# Shaping a minibinder against a mycobacterial transposase domain

The target is a Mycobacterium protein annotated as containing a putative transposase helix-turn-helix domain.

Target sequence: MFRLRPTARQHVALAACVDSHRELYNAALQERRDAWAHSKTGINYGDQSAQLSEIRSMRPDQAQWSFSSQQAALRRLNKAFAGFFRRVKAGRTPGYPRFKGKARFDSVQWPKDGDGARWLPDQRRVYLQGIGQVKVHLHRQVQGRVKTIQV

The binder is a helical miniprotein of 63 residues.

Starting sequence: SLEEKYEELKEQIKEVEKAMKIVEKTVKDPKKRKKILKILQKEKNRLGFLRYLIQMKLFPENQ

Modelled complex:
């Protein structure tokens, strides 16, 4: 894992990026809550992921970020619901997925190399869509590929 | 404007809800009824997701 050394502008962009992904997560959670509450209808990742293009068109500030990192945020919600339903099926006290405040949502994942994130080893930088090329500081010798970038 | 989009989405959701109630009362074949309600629920969810994202922008939650 590399340590990022963003400029002051990049710090602001990263904070906005995290906040935007948190908003997407919470909106997706609200959609699932409403569908279940009103008609016992399950909404899955595929249903919500299919809306990303329309969401990005309606909210251009969401469109500036990586598409695949937004998909990762929706998969994160899907995993939370999978855990909830597993507890219900087992007859345990279910912990319903909760809305995320800023303290509870502190990272964004770029799961796909070359889609909204790209490692630039010759320059010791990582490109992040909407943020730019961020300097990377290697305090320790790290071998391997960057799998997830977290802010 | 975002306010106009928000109100438009609210009205569209309301119309889908009306259609769902009509289907529940008038479509007697349980298989057909369930299929139509599922289609309408998906449309309601699509509109709800968009509305909520706009709502967050217009009325930031103080938490």
């Amino acid at each position: 894992m590399f340590r990022l050394r963003p400029t002051a502008r990049q710090h602001v962009a990263l904070a906005a990026c995290v906040d935007s992904h948190r908003e997407l997560y919470n909106a997706a959670l609200q959609e699932r809550r409403d569908a279940w509450a009103h008609s016992k209808t399950g909404i899955n990742y595929g249903d919500q992921s299919a809306q990303l293009s329309e969401i990005r068109s309606m909210r251009p500030d969401q469109a500036q970020w990586s598409f695949s990192s937004q998909q990762a945020a929706l998969r994160r919600l899907n995993k939370a619901f999978a855990g909830f339903f597993r507890r219900v099926k087992a007859g345990r006290t279910p912990g319903y997925p909760r809305f995320k405040g800023k303290a509870r949502f502190d990272s964004v994942q770029w799961p796909k190399d070359g889609d909204g994130a790209r490692w630039l080893p010759d320059q010791r930088r990582v490109y992040l869509q909407g943020i730019g090329q961020v300097k990377v500081h290697l305090h320790r010798q790290v071998q391997g590929r960057v799998k997830t970038i977290q802010v | 404007s975002l306010e106009e989009k928000y109100e438009e989405l609210k009205e569209q959701i309301k119309e889908v809800e009306k259609a769902m109630k009509i289907v529940e009362k008038t479509v007697k074949d349980p298989k057909k009824r369930k299929k139509i309600l599922k289609i309408l629920q998906k449309e309601k969810n699509r509109l709800g997701f968009l509305r909520y994202l706009i709502q967050m922008k217009l009325f930031p939650e103080n938490q």

The site on the target is mostly helical. One stretch, from E23 to S39, mixes charged and polar side chains with the nonpolar L24, A27 and A28. A loop carrying T41 and I43 leads into a second stretch, from Q48 to D61, which includes E54, I55, M58 and R59.

Every structure here is computed, and the effect of each swap is inferred from the predicted interface rather than measured. Each variant is made from the best design so far, called the reference, and compared with it. At first the reference is the starting sequence, which the prediction cannot place reliably on the target.

## The binder's two helices

Variant K5Y, assessed against the target, shows a predicted loss in affinity. The swap replaces a flexible, positively charged lysine in the binder's first helix with an aromatic ring. Neither version has a dependable position on the target, so there are no contacts to explain the loss. K5 stays.

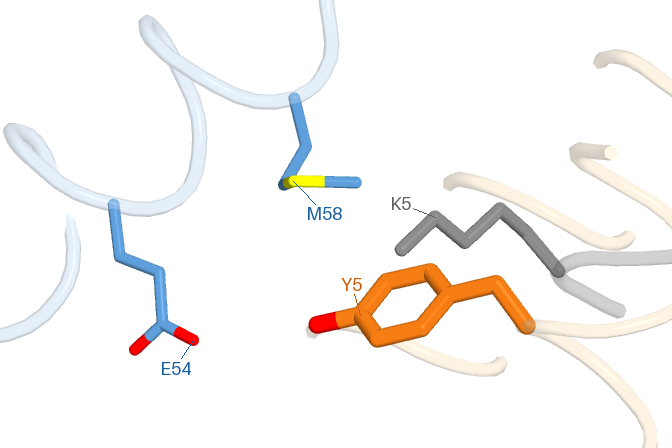
The K5Y swap near target E54 and M58, with the old side chain in gray, the new one in orange and target residues in blue. Throughout, dashed lines are the polar contacts of just the one model drawn; some don't hold up in repeat predictions, and the text doesn't count them.

R46Q/I54V is predicted to leave the design a weaker binder. Both swaps lie in the second helix, where one removes a positive charge and the other shortens a hydrophobic side chain by a carbon. The complex remains poorly defined, and the two effects cannot be separated. Neither swap is kept.

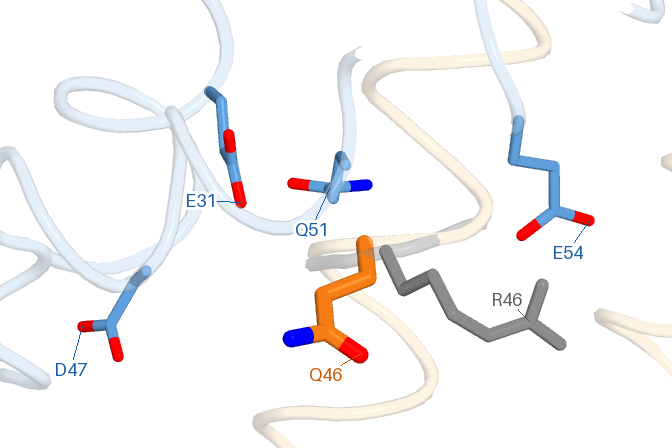
The R46Q swap with target E31, D47, Q51 and E54.

Following F49R/L50M, the target is expected to be bound less well than by the reference. In the second helix, an aromatic ring gives way to a long, charged side chain, and the neighbouring leucine to a more flexible methionine. Losing hydrophobic surface could be the cost, but no reliable arrangement emerges to support that idea. The pair is dropped.

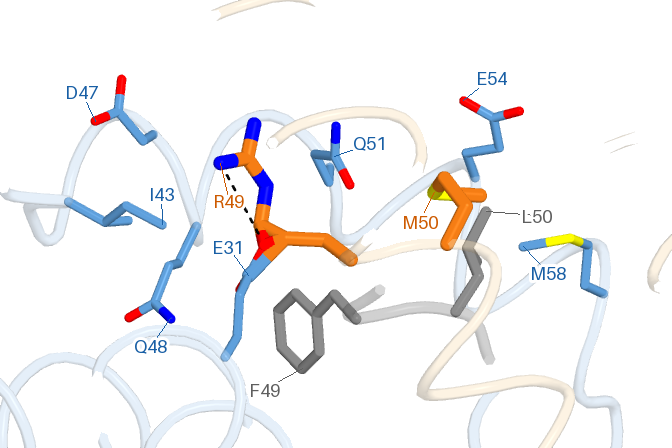
The F49R/L50M swaps with target E31, I43, D47, Q48, Q51, E54 and M58.

If the binder undergoes F49H, its complex with the target is predicted to form less readily. Histidine retains a flat ring but is smaller and more polar than phenylalanine. Because this swap is made alone, it suggests a preference for the larger, nonpolar ring, although the binder's placement is still uncertain. The starting sequence remains the reference.

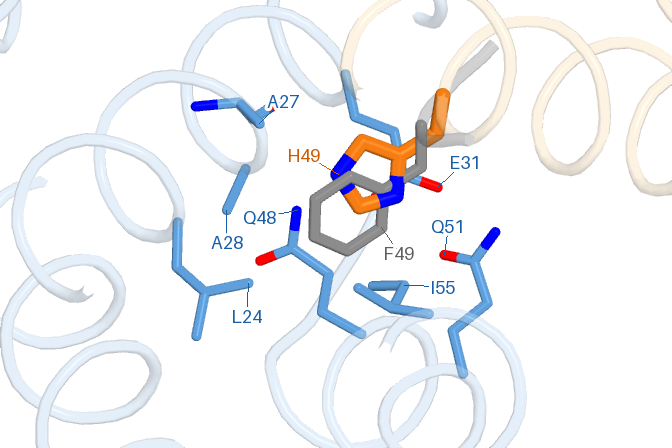
The F49H swap among target L24, A27, A28, E31, Q48, Q51 and I55.

Variant K44R gives a large gain in computed affinity. The binder now takes up a well-defined position, with R44 of its second helix just brushing target E31 and H38. Arginine keeps lysine's charge but spreads it over a flat group suited to carboxylates and aromatic rings, which may help here. Such light contacts, however, do not account for the size of the gain. K44R is carried forward in the new reference.

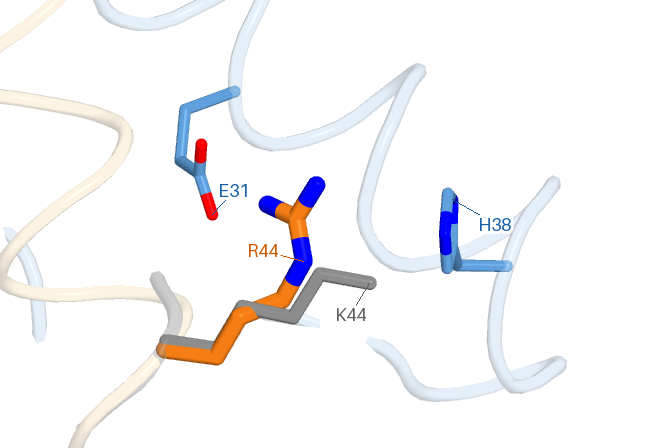
The K44R swap beside target E31 and H38.

## The surface between target L24 and D61

L9F/K57E leaves a much weaker binder in the prediction. In the reference, binder L9 in the first helix grazes target M58. Binder K57 in the second helix forms a salt bridge with target D61 and rests against target R59, despite their like charges. With both swaps, the defined placement is lost. Glutamate might suit R59 but would repel D61, while phenylalanine adds bulk near M58. Either could be responsible, and neither is kept.

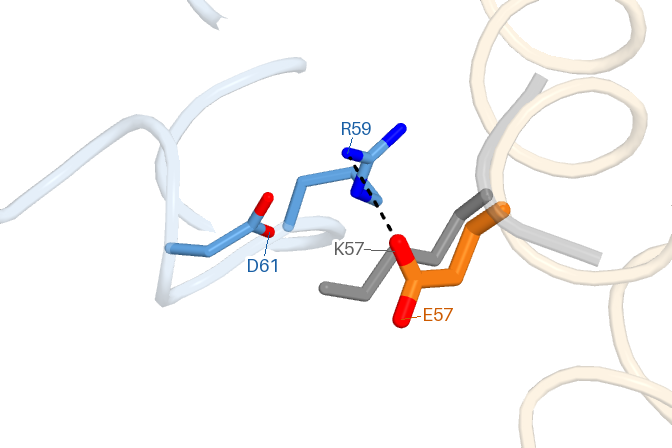
The K57E swap beside target R59 and D61.

Following F49G, the modelled hold on the target is far worse than the reference's. Binder F49 lies against L24, A27, A28 and E31 from one target helix and Q48, Q51 and I55 from another, so a single ring spans both. Glycine removes that ring and also tends to destabilize helices. The binder no longer settles in a clear position, which is consistent with F49 acting as an anchor. Phenylalanine stays.

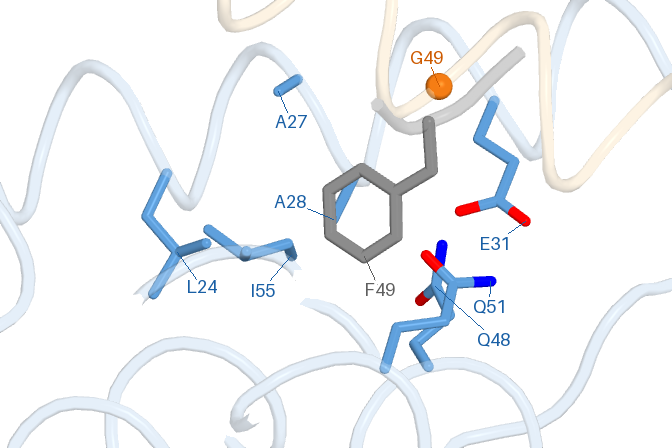
The F49G swap with target L24, A27, A28, E31, Q48, Q51 and I55.

With K57Q, the complex is expected to form less readily. Glutamine still lies against target R59, gains a hydrogen bond to it and removes the close pairing of positive charges. It also gives up the salt bridge to target D61. In this reference, lysine's charge seems to be worth more than the new hydrogen bond, so relieving an apparent repulsion need not help. K57 is retained.

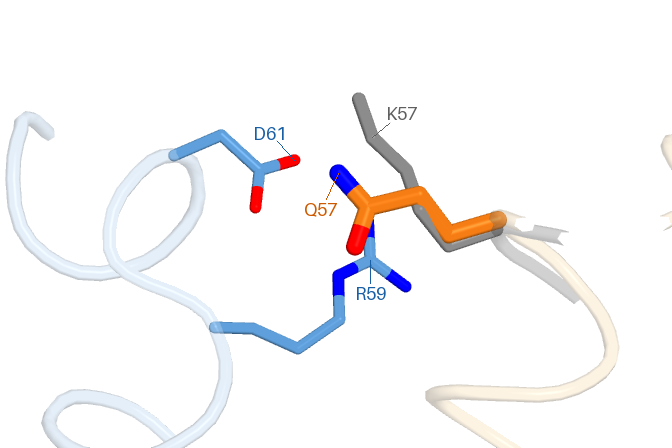
The K57Q swap with target R59 and D61.

Variant L9Y shows a large predicted loss in affinity. Leucine makes only glancing contact with target M58, yet tyrosine leaves the binder without a reliable placement. That slight contact does not explain the result. Both variants with an aromatic residue at binder position 9 fare badly, so a ring may crowd the interface or disturb the binder's own helices. L9 stays.

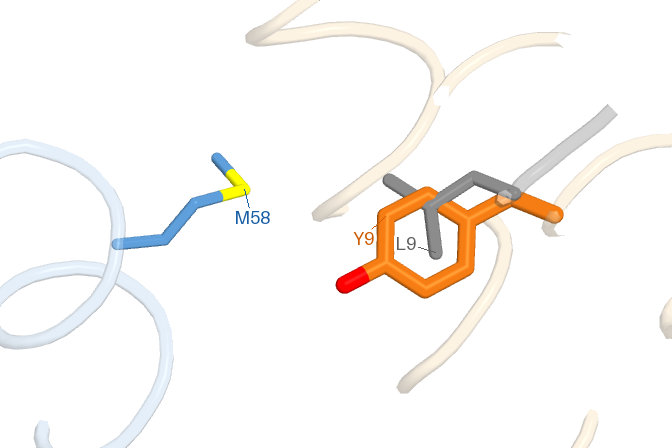
The L9Y swap near target M58.

L53F is predicted to make the design a far weaker binder. Binder L53, one helical turn from F49, nestles against target L24, A27 and I55, and its backbone forms a hydrogen bond with target R59. With phenylalanine, the complex loses its definition. The side chain is still hydrophobic, so the likelier problem is that a rigid ring is too large for this space. The swap is discarded.

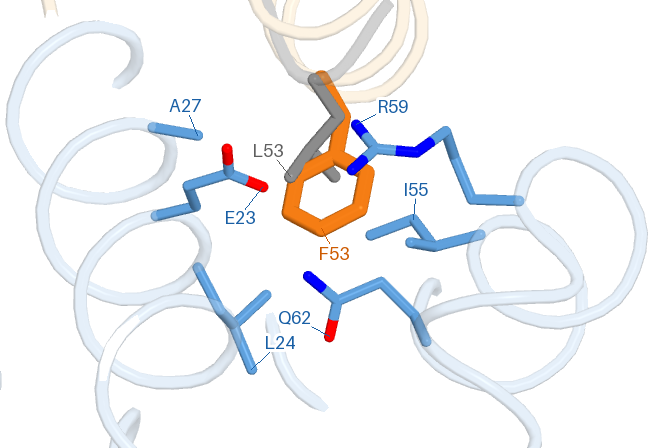
The L53F swap among target E23, L24, A27, I55, R59 and Q62.

Following L53V, the target is expected to be bound better than by the reference. Valine gives up contact with target L24 but keeps A27 and I55, and it now rests against R59 while preserving the backbone hydrogen bond. Elsewhere, binder K5 gains a hydrogen bond to the backbone of target M58. A smaller side chain may let the binder seat more snugly, an interpretation that also fits the phenylalanine result. L53V joins K44R in the reference.

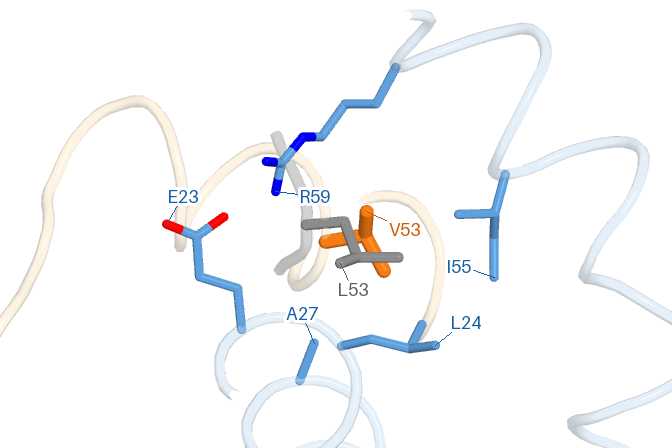
The L53V swap with target E23, L24, A27, I55 and R59.

If the binder undergoes F49Q, the modelled complex forms far less readily. Glutamine still reaches target E31, Q48 and Q51, but it loses the nonpolar L24, A27, A28 and I55. The effects also spread: binder K5 loses both its contact and its hydrogen bond with target M58, and binder Q41 loses its hydrogen bond to target S39. Filling the hydrophobic part of this pocket appears to help position the whole binder. F49 remains.

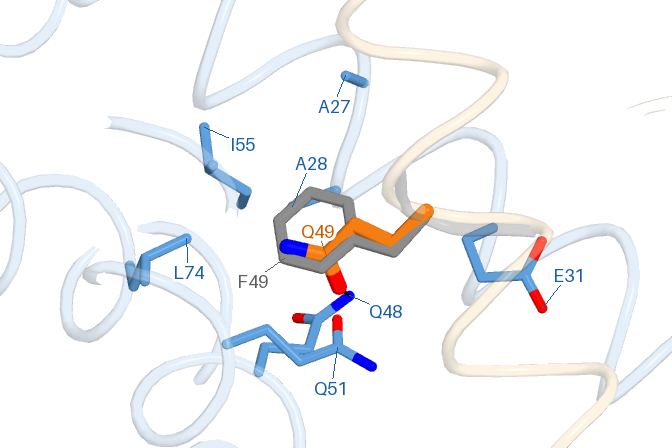
The F49Q swap among target A27, A28, E31, Q48, Q51, I55 and L74.

Variant M56I shows essentially no change in computed affinity. Methionine, late in the binder's second helix, lies along target E23, N26 and A27. The shorter, branched isoleucine retains only E23, while binder L9 comes into fuller contact with target M58. These changes may offset each other, or position 56 may simply be tolerant. With no clear advantage to isoleucine, the reference keeps M56.

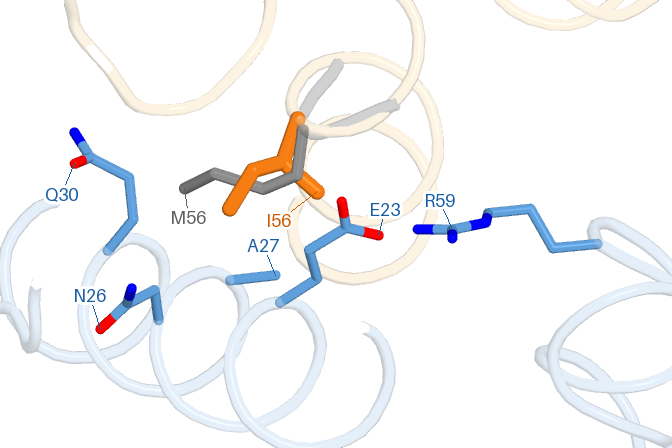
The M56I swap with target E23, N26, A27, Q30 and R59.

F49T leaves a binder that is predicted to be much weaker. Threonine touches only target E31 and Q51, and binder R46 also stops resting against Q51. Like glutamine, threonine meets the polar residues of the pocket and misses the nonpolar ones. Every replacement tried at position 49 is consistent with a need for a large hydrophobic side chain, and the reference is unchanged.

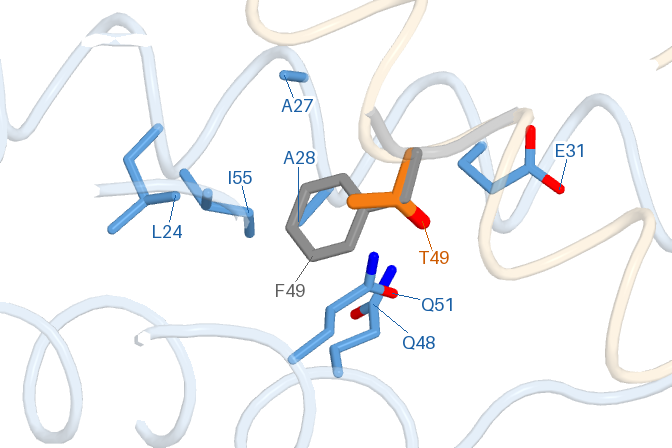
The F49T swap with target L24, A27, A28, E31, Q48, Q51 and I55.

## The edges of the interface

Following K5Y/Q63E, predicted binding is far worse than with the reference. Tyrosine at binder position 5 still lies against target M58 but lacks lysine's hydrogen bond to that residue's backbone. At the binder's tail, Q63 skims target K102, whereas E63 makes no lasting contact despite its complementary charge. The missing hydrogen bond is a plausible cause, especially as K5Y alone is unfavorable in the starting sequence, but Q63E may contribute. Both swaps are dropped.

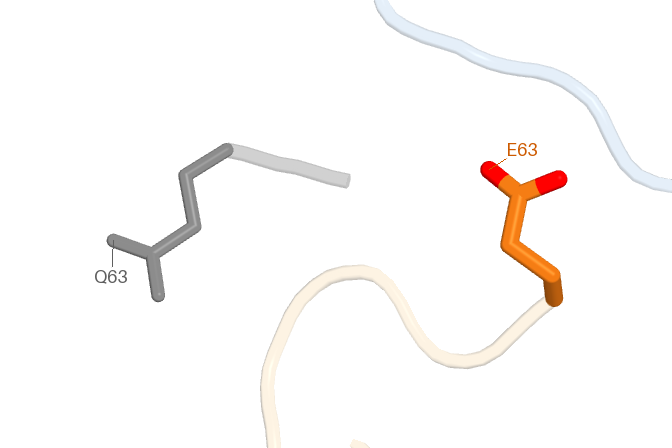
The Q63E swap, with the old binder laid onto the new pose and no target residue close enough to be drawn.

If the binder undergoes Q41I/G48M, its complex with the target is predicted to form more readily. Both positions are in the second helix. Binder Q41 hydrogen bonds to target S39 and touches T41, whereas isoleucine simply rests against S39. Position 48 exchanges a faint contact with target E31 for one with D34.

Elsewhere, binder L2 now meets target R59 and binder R44 settles against target H38, although binder Y52 loses a hydrogen bond to target D34. Replacing glycine may steady the helix, and the new packing may outweigh the lost hydrogen bonds, but neither swap can be credited alone. Both are carried forward.

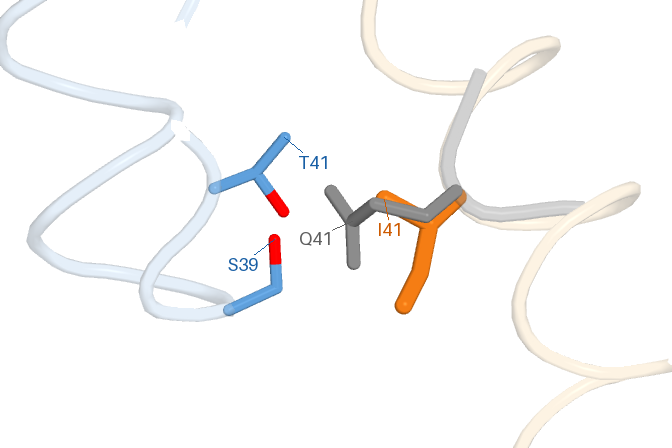
The Q41I swap beside target S39 and T41.

## The interface as a whole

The best design is Q41I/K44R/G48M/L53V. It has a confidently modelled interface and is predicted to bind far better than the starting sequence.

Final sequence: SLEEKYEELKEQIKEVEKAMKIVEKTVKDPKKRKKILKILIKERNRLMFLRYVIQMKLFPENQ

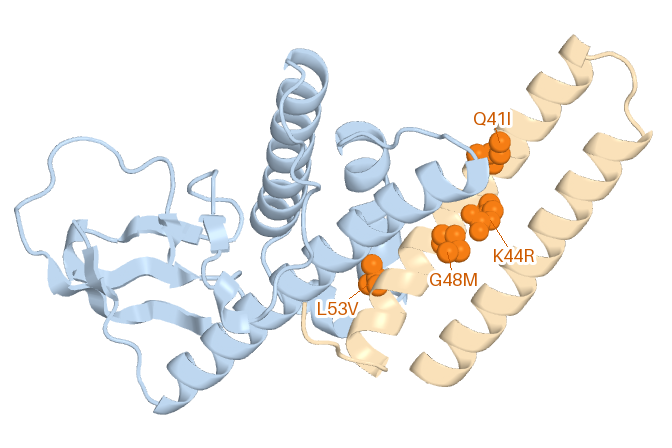
The final complex, with the target in pale blue, the binder in pale orange and the side chains that differ from the start as orange spheres.

The predictions favor a binder whose second helix presents a hydrophobic face to the target. Its centre is F49, a large nonpolar ring reaching target L24, A27, A28 and I55. Beside it, position 53 does best with the compact valine. Binder L50 and I54 cover target M58, while Y52 and M56 lie along the target helix bearing A27. Of these flanking positions only 56 is tested alone, and it accepts isoleucine about as well as methionine.

Around this core, the favored design carries positive side chains. Binder R44 forms a salt bridge with target D34 and lies against H38, and arginine is strongly preferred to lysine there. Binder R46 pairs with target E54, and binder K5 hydrogen bonds to the backbone of target M58. Lysine is preferred to glutamine at position 57, although its salt bridge to target D61 is not seen in the final model. Isoleucine at 41 and methionine at 48 are favored as a pair.

The predictions argue against small or polar replacements for F49, aromatic rings at binder positions 5, 9 and 53, and removing the positive charge at 57. Above all, they favor matching side-chain size to the space available: a full ring at 49, a small branched residue at 53, and charged or hydrogen-bonding partners around them.